Substitutions in a nanobody against an amphioxus retinoic acid-binding protein

The target is cellular retinoic acid-binding protein 2-like, from Branchiostoma: MPFDLAEFNGTWRLSRHENYREFLRKIGIPEECVAGALEVTTEAEVTQEDDVITWTGTTGAQKAVSSFRLGEEFEEEHLGGKKKVMYRWEENSLVSSYQDWDGTGLKVTITRQLQGDTLDLTMTAGDVTCHVQSVRC

The starting nanobody, numbered sequentially along its chain, is: QVKLQESGGGLVQPGGSLRLSCASSVPLRKLKSTGWYRQAPGKQRELVAGIKRDGKTKYADSVKGRFTISRDDAKNTVFLQMNSLTTEDTAVYYCNAGLPYFEGQLEYWGQGTQVTVSS

Co-folded model of the target and the binder:
């Protein structure tokens, strides 16, 4: 069954979260920035050409673009600089894994499950796990 | 609370110069990019200049050769040197910064500083 990444397209507003503040602190989001992350709305544009996926996330004037192949490690721009990441499909989930988020061996994993107009994220940094839900708006 | 505080605006004659400063309460090394936007009365806000963490810059065509963006990480401050000013540069200038995380972005704006070019 082919999967259509275009189902991630849209504007997503964070609607609820559990343990998200602890996760944000664990990955090094400055304390001053935490409150803003709890109320974010982001536009996602996902395209695929052959086996190359391009994900563009936009908030206002700020844009982040990643181009990647599933199962292949690449560098993605994040807090503090570029970070090595690999994306994979696992059943109904798009999973990204960072083996060393901050140079100390901190592992980070983001599991994304799309259910209609609801995007559910399970995010783990070391021993800290959070759950975040966003809704299409 | 994240603060971007602009300073250095004011009244200047055509052909003059101004230097704008944007002080950040968050270390600049944590930010992906910082930059300056401006909005003249009755117009949309437009990019003036941007500088990335790696030092790469970009400029609007209308300011190339006249404006220079720079950063001082020790002072957590981004600067915009504006030379050869014309009345068309009159606008409120805003500092903007982004903090990327995963597939999202956090965006921050300053309150703005007025630049008026008038003879």
């Amino acid at each position: 069954m082919p999967f259509d990444l275009a189902e991630f397209n849209g504007t997503w507003r964070l609607s609820r979260h559990e343990n998200y503040r602890e996760f944000l602190r664990k990955i090094g989001i400055p304390e001053e920035c935490v409150a803003g992350a709890l109320e974010v709305t982001t536009e996602a544009e996902v395209t695929q050409e052959d086996d190359v996926i391009t994900w563009t996330g936009t908030t206002g004037a700020q844009k982040a673009v990643s181009s990647f192949r599933l199962g292949e490690e690449f560098e993605e721009e994040h807090l503090g600089g570029k970070k090595k990441v690999m994306y994979r499909w696992e059943e109904n989930s798009l999973v990204s894994s960072y083996q060393d988020w901050d140079g100390t061996g901190l592992k980070v994993t983001i599991t994304r499950q799309l259910q209609g107009d609801t995007l559910d994220l399970t995010m783990t940094a070391g021993d800290v796990t959070c759950h975040v839900q966003s809704v299409r708006c | 609370q994240v603060k971007l505080q602009e300073s250095g605006g004011g009244l200047v004659q055509p052909g003059g110069s101004l230097r704008l400063s944007c002080a950040s309460s968050v270390p600049l090394r944590k930010l992906k990019s910082t930059g300056w936007y401006r909005q003249a009365p009755g117009k949309q806000r437009e990019l003036v200049a941007g500088i990335k963490r790696d030092g790469k810059t970009k400029y609007a065509d209308s300011v190339k050769g006249r404006f220079t963006i720079s950063r001082d990480d020790a002072k957590n401050t981004v600067f915009l040197q504006m030379n050869s000013l014309t009345t068309e540069d009159t606008a409120v200038y805003y500092c903007n910064a982004g903090l990327p995380y995963f597939e999202g972005q956090l965006e921050y704006w300053g309150q703005g500083t007025q630049v008026t070019v008038s003879s």

All structures and binding outcomes here are computed, not measured.

Step 1. In the binder's CDR3, Phe102 packs against target Phe23, Ile27, His78, Trp101 and Ile110, with a backbone hydrogen bond to His78. Binder Gln105 lies along target Gln62, Lys63 and Ala64, its backbone bonded to Thr59. What does F102I+Q105H do? Result: Predicted binding is essentially unchanged, so the starting design remains the parent sequence. Ile102 keeps Phe23, Trp101 and Ile110, and His105 keeps the backbone bond. Isoleucine probably supplies enough hydrophobic bulk here.

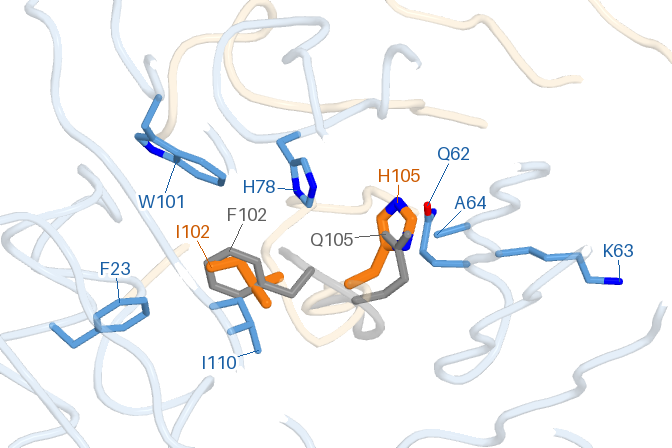
F102I+Q105H near target Phe23, Gln62, Trp101 and Ile110, with old side chains gray, new ones orange and target residues blue. In every panel, a dashed line is a polar contact in that particular model; the discussion ignores those that don't recur across predictions.

Step 2. Ser33 in CDR1 hydrogen-bonds to target Gln62, while Leu99 in CDR3 touches target Ile29, Cys33 and Leu79. How does S33E+L99I fare? Result: The pair is predicted to be harmless, but is not kept. Glu33 only grazes Gln62 and Ile99 retains just Cys33, suggesting that the lost contacts are dispensable.

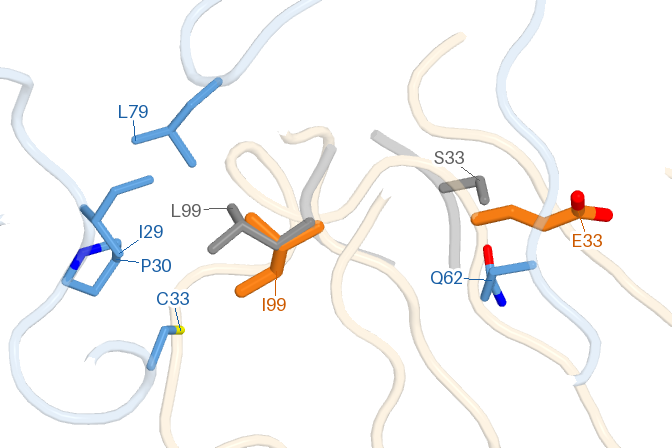
S33E+L99I beside target Ile29, Cys33, Gln62 and Leu79.

Step 3. Binder Phe102 sits in the largely hydrophobic pocket around target Phe23 and Trp101. What happens with F102V? Result: A large predicted loss follows, and no reliable complex emerges. Valine is only one carbon smaller than the isoleucine of step 1, but may be too short to fill the pocket.

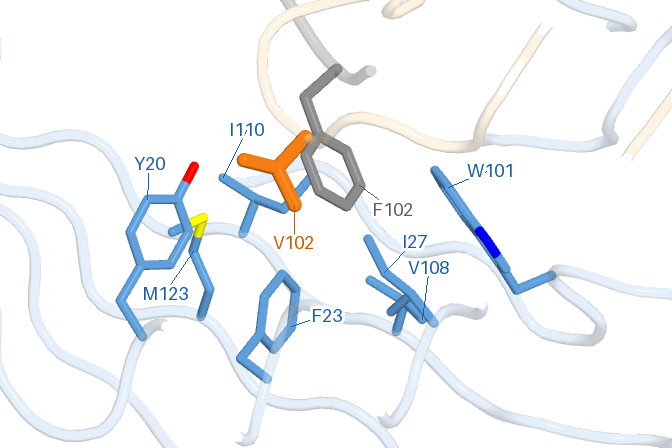
F102V among target Phe23, Ile27, Trp101 and Ile110.

Step 4. In CDR3, Tyr101 rests against target Tyr20, and Leu106 against target Ala37 and Val40. What is the effect of Y101H+L106I? Result: The variant is a much poorer predicted binder, with an uncertain placement. Histidine is smaller and more polar than tyrosine, and isoleucine branches closer to the backbone than leucine. Either could spoil the fit against the target's helices.

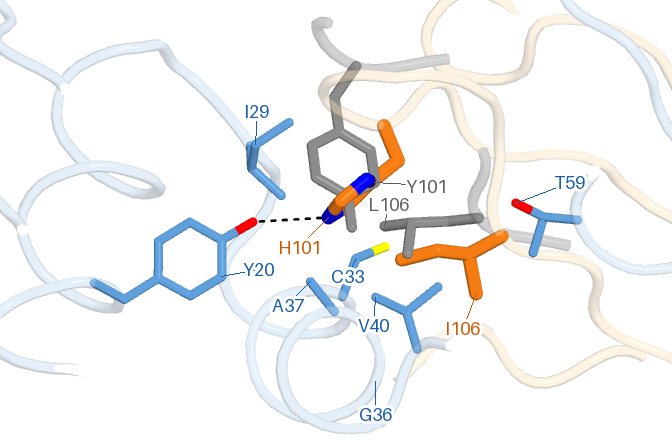
Y101H+L106I with target Tyr20, Ala37 and Val40.

Step 5. Arg53 in CDR2 forms a salt bridge with target Glu77, hydrogen-bonds to the His78 backbone and touches Gly80. How does R53N compare? Result: It is predicted to be harmless, and the parent sequence stays. Asn53 makes no lasting contact, while binder Val26 picks up target Glu32. The salt bridge apparently adds little, perhaps because water competes for both charges.

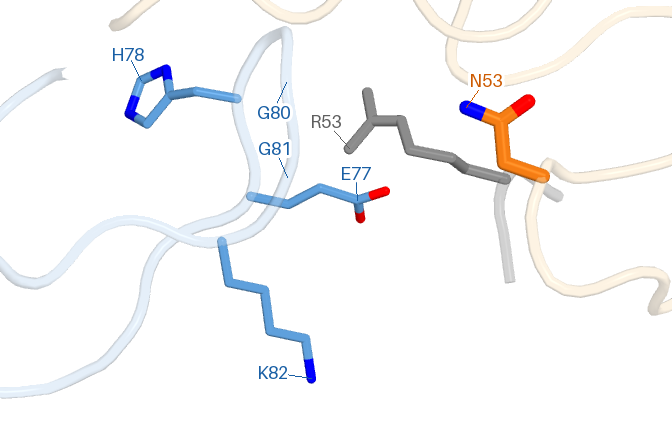
R53N beside target Glu77, His78 and Gly80.

Step 6. The neighbors of binder Phe102 include target Phe23, Ile27, His78 and Ile110. What does F102D do? Result: The calculation strongly disfavors it and finds no dependable binding mode. Aspartate is short and charged, so it would probably leave the pocket unfilled and be costly to strip of water.

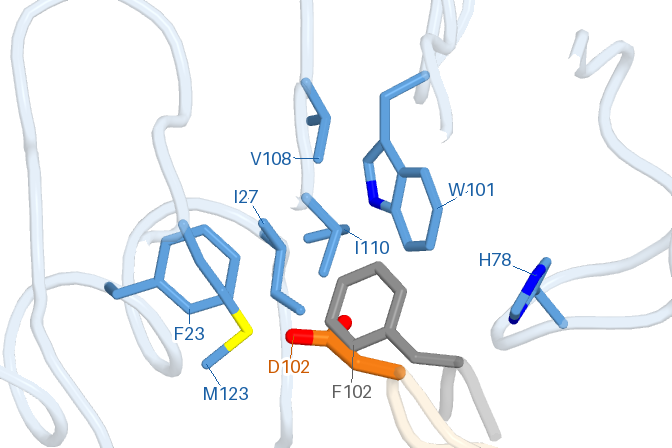
F102D, overlaid on the parent's pose, among target Phe23, Ile27, His78 and Ile110.

Step 7. Gly98 in CDR3 makes only a glancing contact with target Gln62. What follows from G98Y? Result: Predicted binding is greatly reduced, and the complex cannot be placed with confidence. There may be no room for a ring here, or the loop may depend on glycine's backbone freedom.

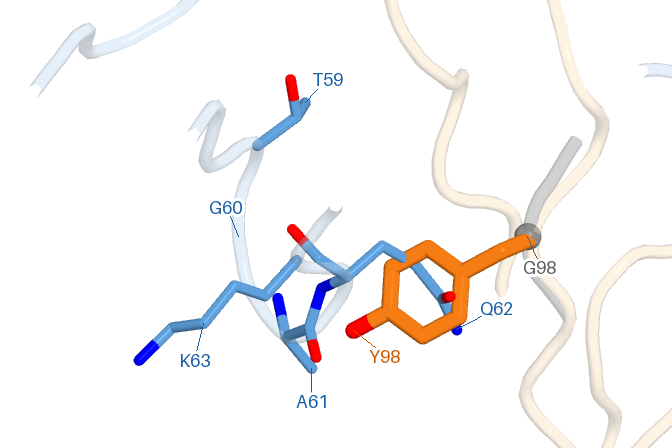
G98Y, overlaid on the parent's pose, near target Thr59, Ala61 and Gln62.

Step 8. Tyr108, at the end of CDR3, leans on target Cys33. How does Y108N fare? Result: It is predicted to be harmful, though less severely than G98Y, and the pose becomes uncertain. A small amide probably cannot replace the ring in covering Cys33 or supporting the loop.

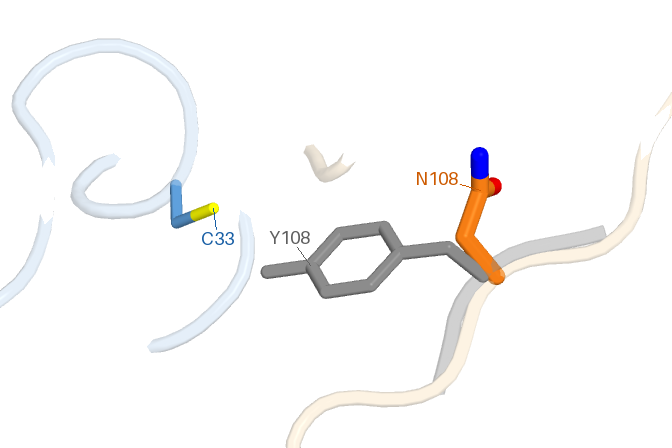
Y108N next to target Cys33.

Step 9. Binder Arg53 reaches target Glu77, the His78 backbone and Gly80. What happens with R53Y? Result: This substitution is predicted to be helpful and enters the parent sequence. Tyr53 lies against Glu77, Gly80 and Gly81, and binder Lys52 now forms a salt bridge with Glu77. Binder Lys30 and Lys32 lose their packing on target Leu79 and Glu77, respectively. Glycines leave the backbone exposed, which probably suits a flat ring.

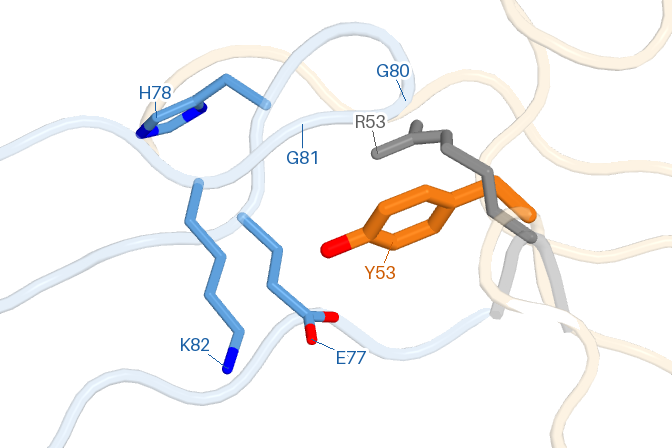
R53Y with target Glu77, Gly80 and Gly81.

Step 10. Glu107 in CDR3 runs along target Thr59 through Gln62 and hydrogen-bonds to the Ala61 backbone. What is the effect of E107I? Result: The variant is a far poorer predicted binder, lacking a trustworthy pose. A branched, nonpolar side chain may sit badly against the exposed backbone of this turn.

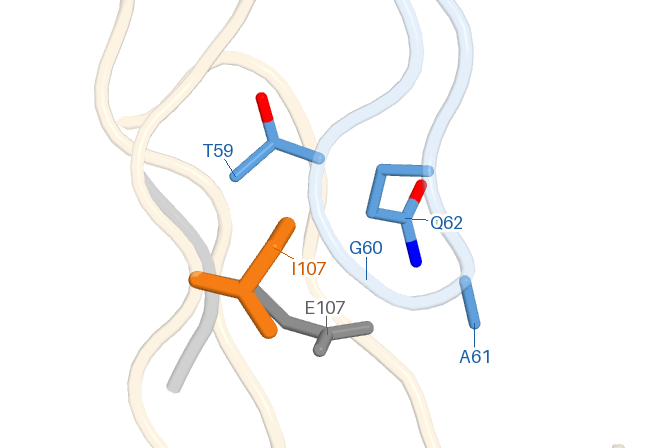
E107I alongside target Thr59, Gly60, Ala61 and Gln62.

Step 11. In the parent sequence, Lys52 pairs with target Glu77, while Tyr101 hydrogen-bonds to target Tyr20 and packs against Leu24 and Ala37. What does K52M+Y101N do? Result: It brings a large predicted loss, with no convincing complex. Methionine removes a charge and asparagine removes a ring. Step 4 also replaces Tyr101, which makes that position a suspect, but neither step isolates it.

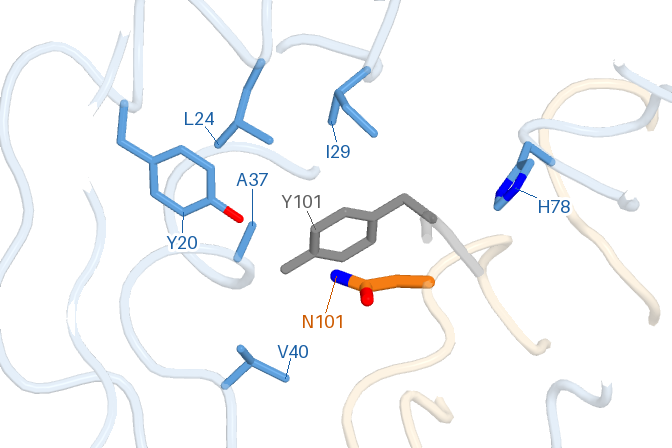
Y101N, overlaid on the parent's pose, near target Tyr20, Leu24 and Ala37.

Step 12. Leu31 in CDR1 brushes target Gly80, and Pro100 in CDR3 is only loosely in touch with target Ala64, Glu77, His78 and Leu79. How does L31F+P100Q compare? Result: Predicted binding is greatly improved, and both substitutions are carried forward. Phe31 still hardly meets Gly80. Gln100 packs against Ala64, hydrogen-bonds to the Glu77 backbone and makes a backbone-to-backbone bond with Leu79. Binder Tyr53 gains a hydrogen bond to Glu77, while binder Ser33 loses its bond to Gln62. Replacing proline frees a backbone NH, a plausible source of the gain, although Phe31 could also help by shaping CDR1.

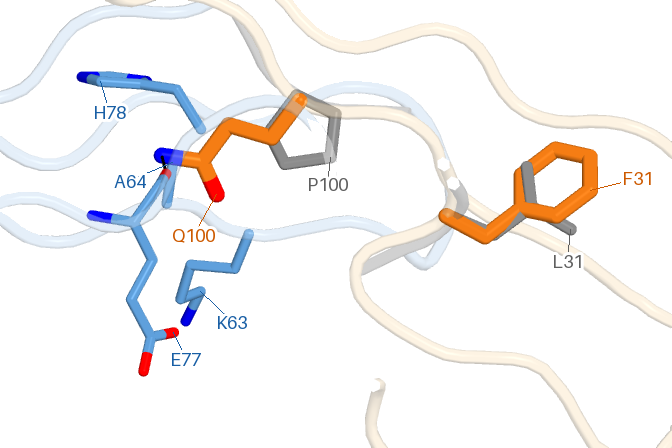
L31F+P100Q with target Ala64, Glu77 and His78.

Step 13. Glu103 in CDR3 touches target Trp55 and forms a salt bridge with target Arg112. What follows from E103D? Result: Predicted binding is about the same, and Glu103 stays. Aspartate keeps both interactions, while binder Gln105 shifts its hydrogen bonds from target Thr59 to the Lys63 and Ala64 backbone. The loop seems able to absorb the shortening.

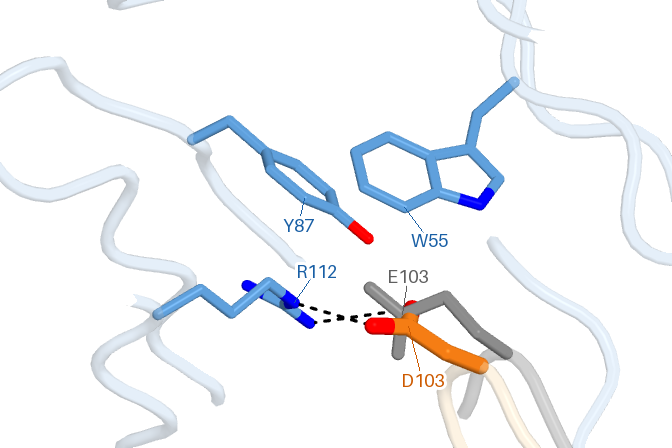
E103D beside target Trp55, Tyr87 and Arg112.

Step 14. Binder Leu99 now contacts target Pro30 and Leu79. How does L99M fare? Result: The calculation neither favors nor disfavors it, so the parent sequence stands. Met99 keeps these contacts and adds target Cys33, which binder Leu106 loses. Together with step 2, this suggests that several aliphatic shapes will serve.

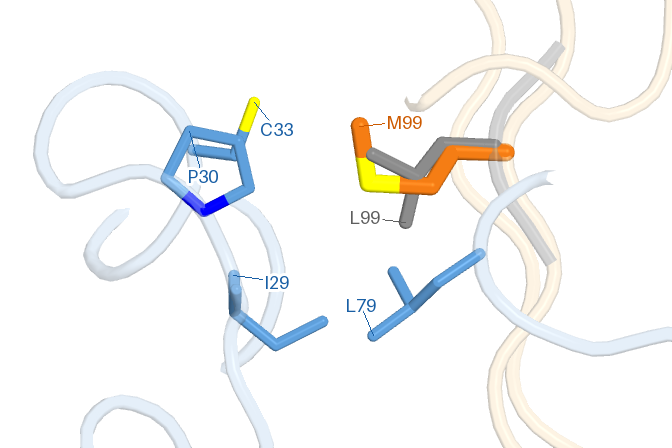
L99M among target Pro30, Cys33 and Leu79.

Step 15. Val26 in CDR1 touches target Pro30 and Glu32, and Leu106 in CDR3 touches target Cys33 and Ala37. What is the effect of V26W+L106T? Result: The pair is predicted to be very harmful. Trp26 keeps only Pro30, Thr106 meets only Gly36, and binder Lys30 loses target Gly28 and Pro30, with a few new contacts appearing elsewhere. Tryptophan may displace CDR1, or threonine may cover the helix poorly. As in step 4, a beta-branched residue at 106 accompanies a loss without being tested alone.

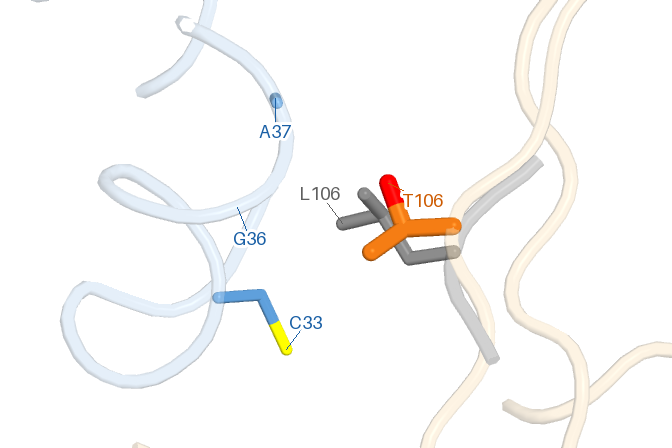
L106T near target Cys33, Gly36 and Ala37.

Step 16. Binder Gln105 hydrogen-bonds to target Thr59 and the Gly57 backbone, and packs against Thr59, Gln62 and Ala64. What happens with Q105Y? Result: It gives a predicted gain and joins the parent sequence. Tyr105 lies on Thr59 and Gln62, with its backbone bonded to Thr59. Binder Lys32 gains a salt bridge to target Glu77 and Leu99 regains target Cys33, while binder Asn96 and Gln100 each give up a hydrogen bond. A broad ring may cover the strand surface better, though this exchange of contacts does not clearly explain the gain.

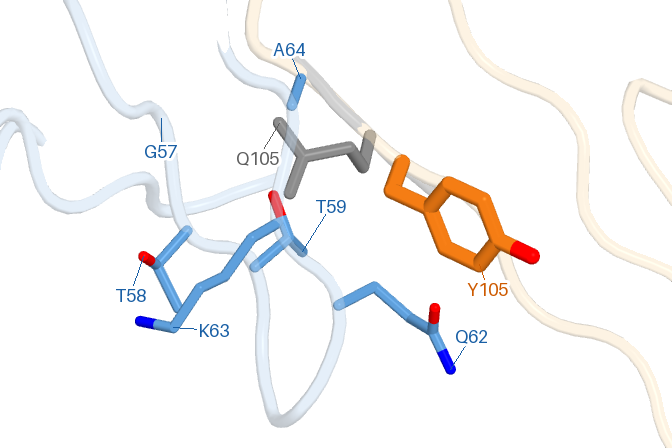
Q105Y with target Gly57, Thr59, Gln62 and Ala64.

Step 17. Binder Glu103 packs against target Trp55 and Gly57 and pairs with Arg112, while binder Glu107 now only skims target Gln62. What does E103Y+E107S do? Result: Predicted binding is virtually unchanged, and neither substitution is kept. Tyr103 lacks the salt bridge but retains the packing, adds target Ala64 and hydrogen-bonds to target Ser66 and Tyr87. Ser107 has no persistent contact, and binder Tyr105 loses target Thr59. The new contacts may offset these losses, and neither acid appears indispensable in this background.

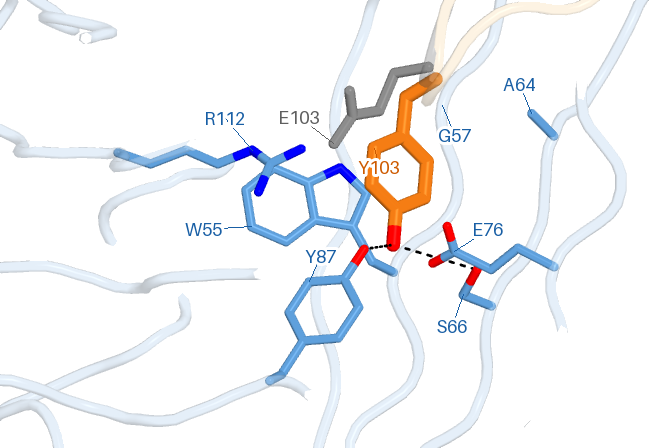
E103Y among target Trp55, Ser66, Tyr87 and Arg112.

The best design carries L31F+R53Y+P100Q+Q105Y and is a far better predicted binder than the start, with a confidently modelled interface: QVKLQESGGGLVQPGGSLRLSCASSVPLRKFKSTGWYRQAPGKQRELVAGIKYDGKTKYADSVKGRFTISRDDAKNTVFLQMNSLTTEDTAVYYCNAGLQYFEGYLEYWGQGTQVTVSS

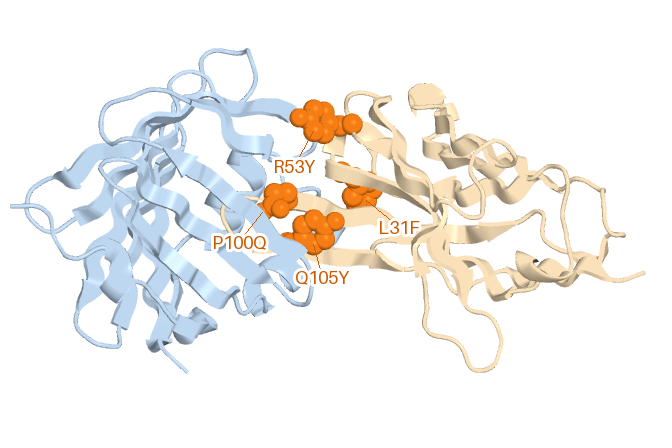
The whole final complex, with the target pale blue, the binder pale orange and side chains that differ from the start as orange spheres.

The predictions favor an interface carried mainly by CDR3. Binder position 102 needs a sizable hydrophobic side chain for the pocket around target Phe23, Trp101 and Ile110: phenylalanine serves, and isoleucine is tolerated alongside Q105H. Against the target's helices, the calculation favors keeping Tyr108 and probably Tyr101 and Leu106, although the last two are only changed in pairs. Position 99 accepts several aliphatic residues, and position 103 accepts either an acid facing target Arg112 or, alongside E107S, a tyrosine reaching target Ser66 and Tyr87.

Predicted gains come from tyrosine at 53 over target Gly80 and Gly81, tyrosine at 105 over target Thr59 and Gln62, and the combination of Phe31 with Gln100, whose backbone bonds to target Leu79. Binder Lys32 and Lys52 complement target Glu77 in the final model, though their separate worth is untested. The predictions argue against valine or aspartate at 102, tyrosine in place of Gly98, isoleucine at 107 and asparagine at 108. With less certainty, they also discourage smaller polar residues at 101, beta-branched ones at 106, tryptophan at 26 and methionine at 52.